The target is a DUF6894 domain-containing protein from an Alphaproteobacteria bacterium.

Target sequence: MARYFFNLRSPDKFIPDTEGQEFANLVAAKEDGLIAVREILSELVKSGGVIDTSALEITDASGTVRATIPLRQALRFSAE

Starting nanobody binder: EVQLVESGGGLVQAGGSLRLSCVASGITLSYAGSAWYRQPPGNERDWVATIVFPLTLYADSVKGRFTVSRDNAKNTLYLQMNSLEPEDTATYYCWDIKRRIWGQGTLVTVSS

Computed backbone of the complex, before any changes:
Amino acid sequence: MARYFFNLRSPDKFIPDTEGQEFANLVAAKEDGLIAVREILSELVKSGGVIDTSALEITDASGTVRATIPLRQALRFSAE
Amino acid sequence: EVQLVESGGGLVQAGGSLRLSCVASGITLSYAGSAWYRQPPGNERDWVATIVFPLTLYADSVKGRFTVSRDNAKNTLYLQMNSLEPEDTATYYCWDIKRRIWGQGTLVTVSS
Repeated sequence: MARYFFNLRSPDKFIPDTEGQEFANLVAAKEDGLIAVREILSELVKSGGVIDTSALEITDASGTVRATIPLRQALRFSAE
Repeated sequence: EVQLVESGGGLVQAGGSLRLSCVASGITLSYAGSAWYRQPPGNERDWVATIVFPLTLYADSVKGRFTVSRDNAKNTLYLQMNSLEPEDTATYYCWDIKRRIWGQGTLVTVSS
């Protein structure tokens, strides 16, 4: 078990998660993080918002970034 | 057994306030996101608000009046509803995004 924080880093701002949550491991946090990013993307698409270079940063309790999920990375496209 | 249980609904006058709770049992509310939906009488279920850390997201019709939050220690999702209008009358449902499960619903009736 370790505590991880889901922060959003945008080109012009940083929105921290001040609470965090316990996860079994980093893999579990990344699974939730990918689903969370998809939820954010869904809202952007519905509202006609810009999908920029923002990323979800997953940090541990020391503030070290352990994973980064760019919003764009959660989009999947068919192969040509 | 895994379930989400909403409470806090009731009858309230227009302009009033109400706080809904959704307690999860058998699971921990996911950090993938939790949401509130509502179903007005005779209508489809509409999205109200989502908490997906570090963000809270709101439908335009409730922005500035409703606040979604959660207490991880109590495994509980909240919806604070202020400045209630008759159009807010609905059964309110809690939704866990990762597991795709609904709560049982709690009825909110706003009288004019």

All structures and effects on binding here are computed predictions, not measurements.

## Candidate 1

Q: Is threonine in place of the binder's Leu29 predicted to damage binding?

A: It is; binding suffers relative to the starting design, the initial baseline. The backbone hydrogen bond to target Gln21 survives, so the contacts leave the loss unexplained.

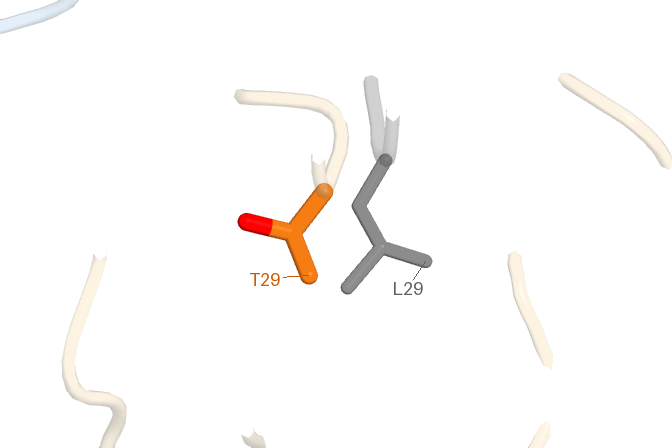
Threonine replaces Leu29, with no target residue nearby; close-ups show old side chains gray, new ones orange and target residues blue. These views use one predicted model apiece and draw its polar contacts as dashes; the text counts only contacts that most of the models share.

## Candidate 2

Q: What is the outcome of phenylalanine in place of binder Ala32 and leucine in place of Val52?

A: Severely impaired predicted binding, with no reliable pose. Ala32 originally sits against target Asp32 and Ile35, and Val52 against target Ala36 and Ile40. This helical surface may lack room for both enlargements.

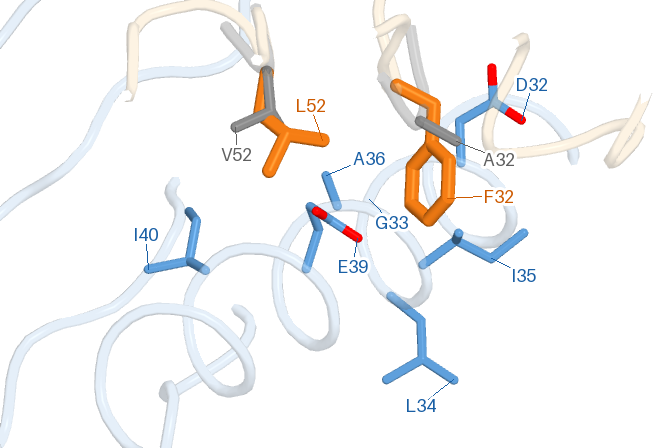
Binder Phe32 and Leu52 are overlaid on the baseline pose beside target Asp32, Ile35, Ala36 and Ile40.

## Candidate 3

Q: Does tyrosine in place of binder Leu55 strengthen predicted binding?

A: No, it weakens greatly. Tyrosine still meets target Leu8 and Ile40, but binder Pro54 loses target Asn7. The bulky, polar-tipped ring may fit this hydrophobic patch poorly.

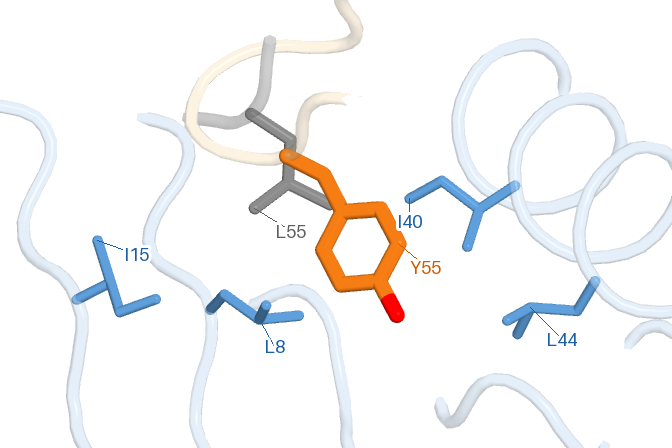
Tyrosine replaces Leu55 near target Leu8, Ile15 and Ile40.

## Candidate 4

Q: How does a binder with asparagine in place of Val52 and histidine in place of Phe53 rank?

A: Far below the baseline in predicted binding. Asn52 hydrogen-bonds to the target's Ala36 backbone and His53 to its Glu19, but position 52 loses target Ile40, and binder Trp47 loses target Glu43. The new bonds apparently cannot repay the lost packing.

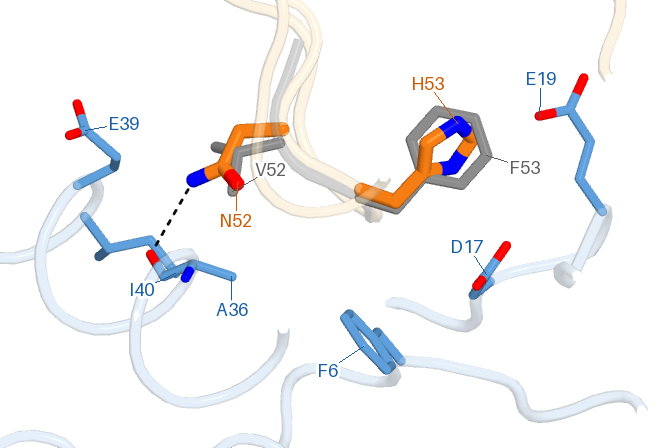
Asparagine and histidine replace Val52 and Phe53 near target Glu19, Ala36 and Ile40.

## Candidate 5

Q: What happens with glycine in place of binder Ala32 and glutamate in place of Leu55?

A: Predicted binding drops sharply, and the binder's placement becomes uncertain. Glycine removes the methyl group near target Ile35, while glutamate brings charge toward hydrophobic target Leu8 and Ile40. Either could be responsible.

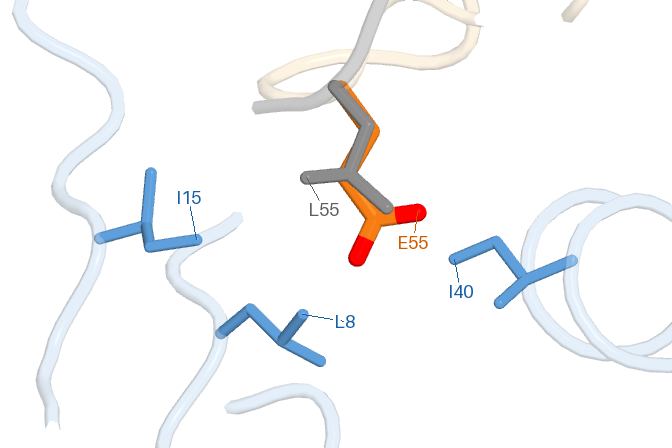
Binder Glu55 is overlaid on the baseline pose beside target Leu8, Ile15 and Ile40.

## Candidate 6

Q: Do aspartate, asparagine and methionine in place of binder Phe53, Pro54 and Ile97 damage predicted binding?

A: They do, badly, and no convincing complex forms. Phe53 and Pro54 originally touch target Asp17, which might repel an aspartate. Losing proline's rigidity or altering the contact with target Glu39 at position 97 could also matter.

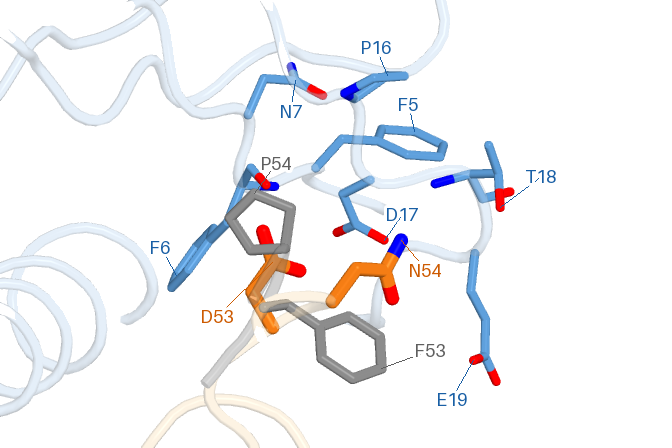
Binder Asp53 and Asn54 are overlaid on the baseline pose beside target Phe6, Asp17 and Glu19.

## Candidate 7

Q: What results from arginine, threonine and alanine in place of binder Tyr31, Ser34 and Ile97?

A: Greatly impaired predicted binding, without a dependable pose. In the baseline, Tyr31 packs against target Phe6 and Phe23, Ile97 meets target Glu39, and Ser34 has no steady partner. The mutations' effects cannot be separated.

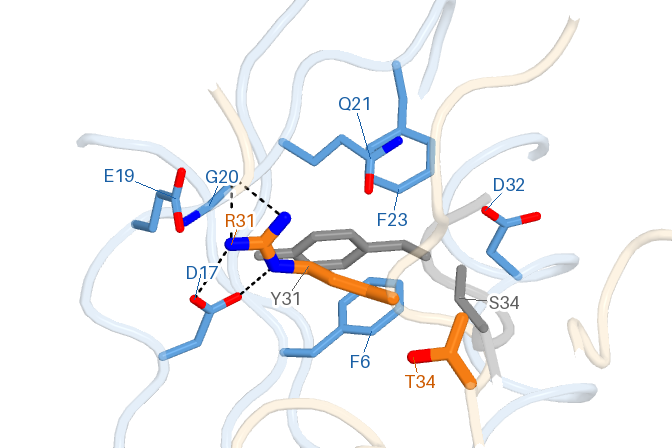
Arginine and threonine replace Tyr31 and Ser34, with target Phe6, Asp17 and Phe23 shown.

## Candidate 8

Q: Does asparagine in place of binder Thr50 bring stronger predicted binding?

A: No, it weakens. Both residues only graze target Glu39, so the contacts offer no clear reason.

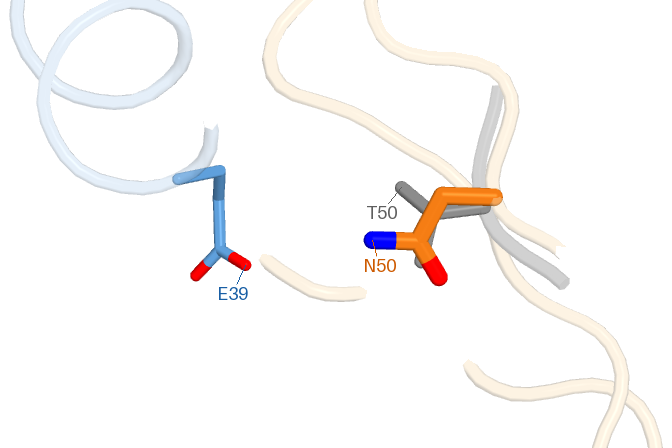
Asparagine replaces Thr50 near target Glu39.

## Candidate 9

Q: Where does a binder with isoleucine in place of Thr50 and methionine in place of Leu55 rank?

A: Far below the baseline, with no trustworthy predicted pose. Flexible methionine may fit target Leu8 and Ile40 less well than leucine, or isoleucine may disturb the interface edge near target Glu39.

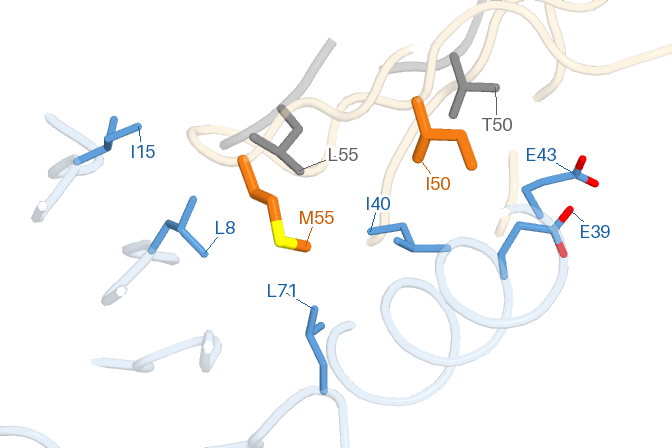
Isoleucine and methionine replace Thr50 and Leu55 near target Leu8, Glu39 and Ile40.

## Candidate 10

Q: What happens with tyrosine, lysine and isoleucine in place of binder Ser30, Leu55 and Leu57?

A: Modelled binding falls steeply, leaving the pose unresolved. Lysine's charge near target Leu8 and Ile40 is one suspect. Added bulk where Ser30 brushes target Gln21, or altered branching against target Glu43, may contribute.

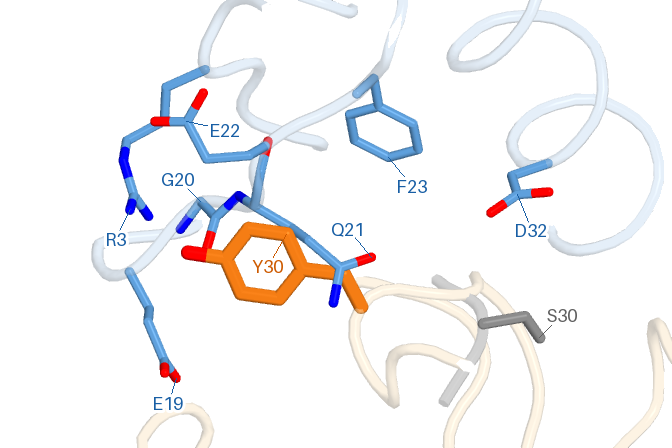
Binder Tyr30 is overlaid on the baseline pose beside target Gln21, Phe23 and Asp32.

## Candidate 11

Q: Does tyrosine in place of binder Phe53 strengthen predicted binding?

A: No; it roughly matches the baseline, which stays. Tyrosine keeps the contact with target Asp17 and hydrogen-bonds to target Glu19, but binder Asn72 loses packing and a backbone bond there, perhaps cancelling the gain.

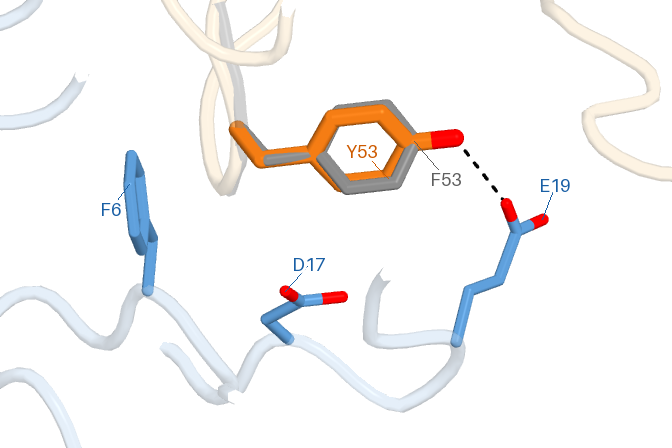
Tyrosine replaces Phe53 near target Phe6, Asp17 and Glu19.

## Candidate 12

Q: Do serine in place of binder Tyr31 and phenylalanine in place of Leu55 harm predicted binding?

A: They do, severely, and no credible pose emerges. Serine probably cannot span the gap to target Phe6 and Asp17 as tyrosine does, while phenylalanine may crowd target Leu8 and Ile40.

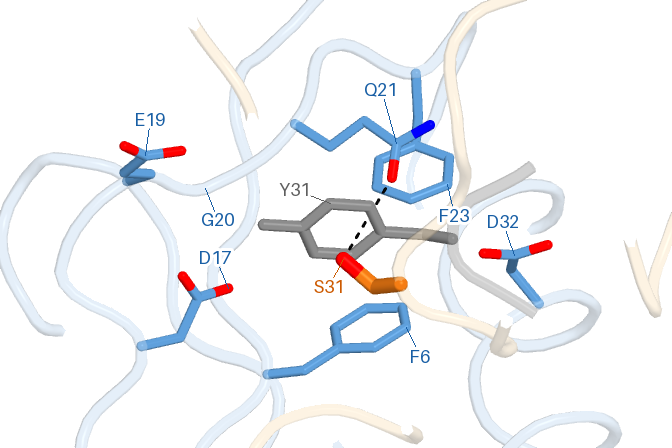
Serine replaces Tyr31 near target Phe6, Asp17 and Phe23.

## Candidate 13

Q: What is the outcome of histidine in place of binder Tyr31 and valine in place of Ile97?

A: Improved predicted binding, making this the new baseline. His31 gives up target Phe23 but keeps Phe6 and a hydrogen bond to Asp17, while Val97 still meets target Glu39. Target Asp32 gains a hydrogen bond from binder Ser30 and packing from binder Lys98. The smaller residues may let the loops settle better, though neither mutation is tested alone.

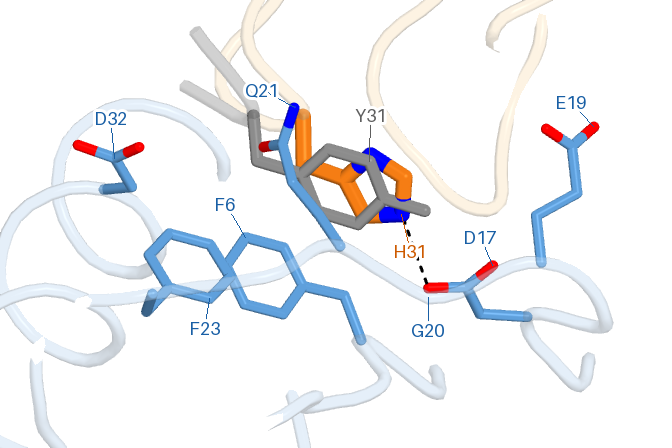
Histidine replaces Tyr31 near target Phe6, Asp17 and Gln21.

## Candidate 14

Q: Do arginine in place of binder His31 and isoleucine in place of Leu55 strengthen predicted binding?

A: No, it weakens greatly. Arg31 forms a salt bridge with target Asp17, but position 55 loses target Ile15. Binder Leu29, Ala32 and Pro54 also lose target Gln21, Asp32 and Leu8, respectively, suggesting that the loops accommodate the pair poorly.

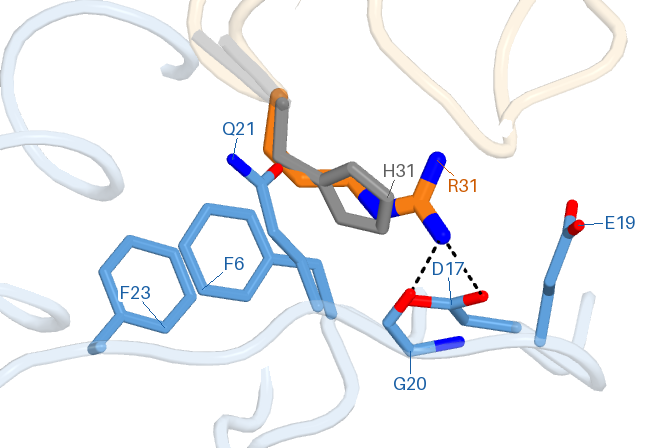
Arginine replaces His31 near target Asp17, Gly20 and Gln21.

## Candidate 15

Q: How does a binder with arginine, alanine and isoleucine in place of His31, Pro54 and Leu55 rank?

A: Above the baseline in predicted binding, and all three mutations carry forward. Arg31 pairs with target Asp17, Ile55 keeps target Leu8, and Ala54 only skims the surface proline covered. Binder Phe53 moves from target Asp17 to hydrophobic Phe6 and Ala36. Alanine alone distinguishes this from candidate 14, so removing proline plausibly frees the CDR2 loop to repack.

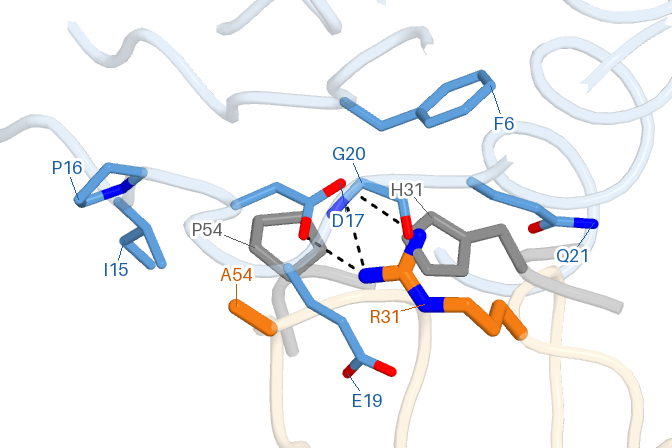
Arginine and alanine replace His31 and Pro54 near target Phe6, Ile15 and Asp17.

## Candidate 16

Q: What happens with methionine in place of binder Val52?

A: Binding is expected to rise, and this becomes the baseline. Both residues contact target Ala36, Glu39 and Ile40, so no new partner explains the gain. Flexible, nonpolar methionine may simply fit the helix more snugly.

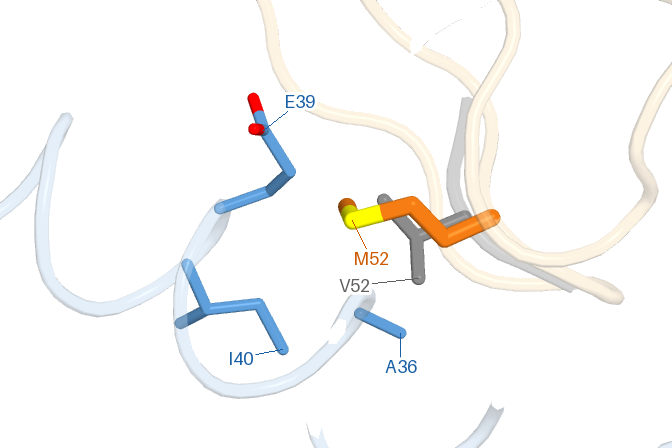
Methionine replaces Val52 near target Ala36, Glu39 and Ile40.

## Candidate 17

Q: Do glycine in place of binder Arg31 and alanine in place of Val97 damage predicted binding?

A: They do, heavily. Glycine forfeits the salt bridge to target Asp17 and the hydrogen bond to the target's Gly20 backbone, whereas Ala97 still reaches target Glu39. Position 31 is the likelier cause, though it is not isolated.

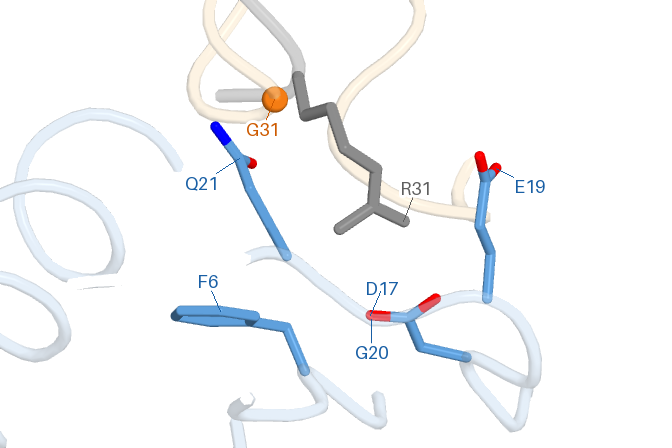
Glycine replaces Arg31 near target Asp17, Gly20 and Gln21.

## What the predictions favor

Candidate 16 is the best overall, with predicted binding far better than the start: EVQLVESGGGLVQAGGSLRLSCVASGITLSRAGSAWYRQPPGNERDWVATIMFAITLYADSVKGRFTVSRDNAKNTLYLQMNSLEPEDTATYYCWDVKRRIWGQGTLVTVSS

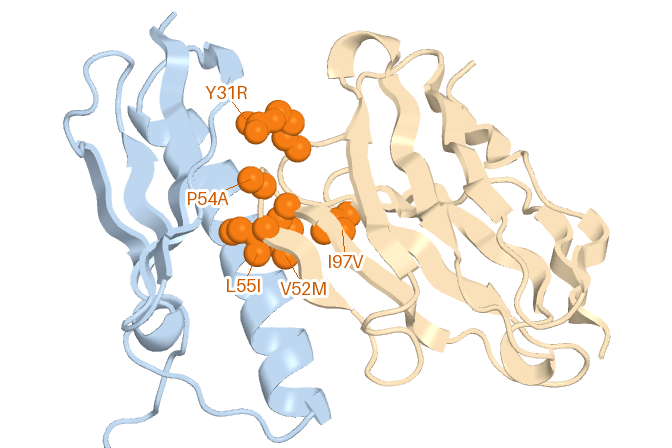
The final complex shows the target in pale blue, the binder in pale orange and mutated side chains as orange spheres.

The predictions favor a binder whose residue 31 bonds to target Asp17: histidine, or arginine when accompanied by Ala54. Nonpolar CDR2 side chains cover the hydrophobic surface, with Met52 on target Ala36 and Ile40, Phe53 on target Phe6 and Ala36, and Ile55 on target Leu8.

Around them, small Ala32 and positively charged Lys98 meet target Asp32 and Ile35, Val97 meets target Glu39, Trp47 and Leu57 flank target Glu43, and polar Asn72 hydrogen-bonds to target Glu19.

The predictions disfavor tyrosine at binder position 55, threonine at 29 and asparagine at 50. Combined mutations also warn, less certainly, against charge at 55, tiny residues at 31, asparagine at 52 and replacing Ala32. Extra hydrogen bonds or salt bridges do not ensure better predicted binding when the surrounding packing suffers.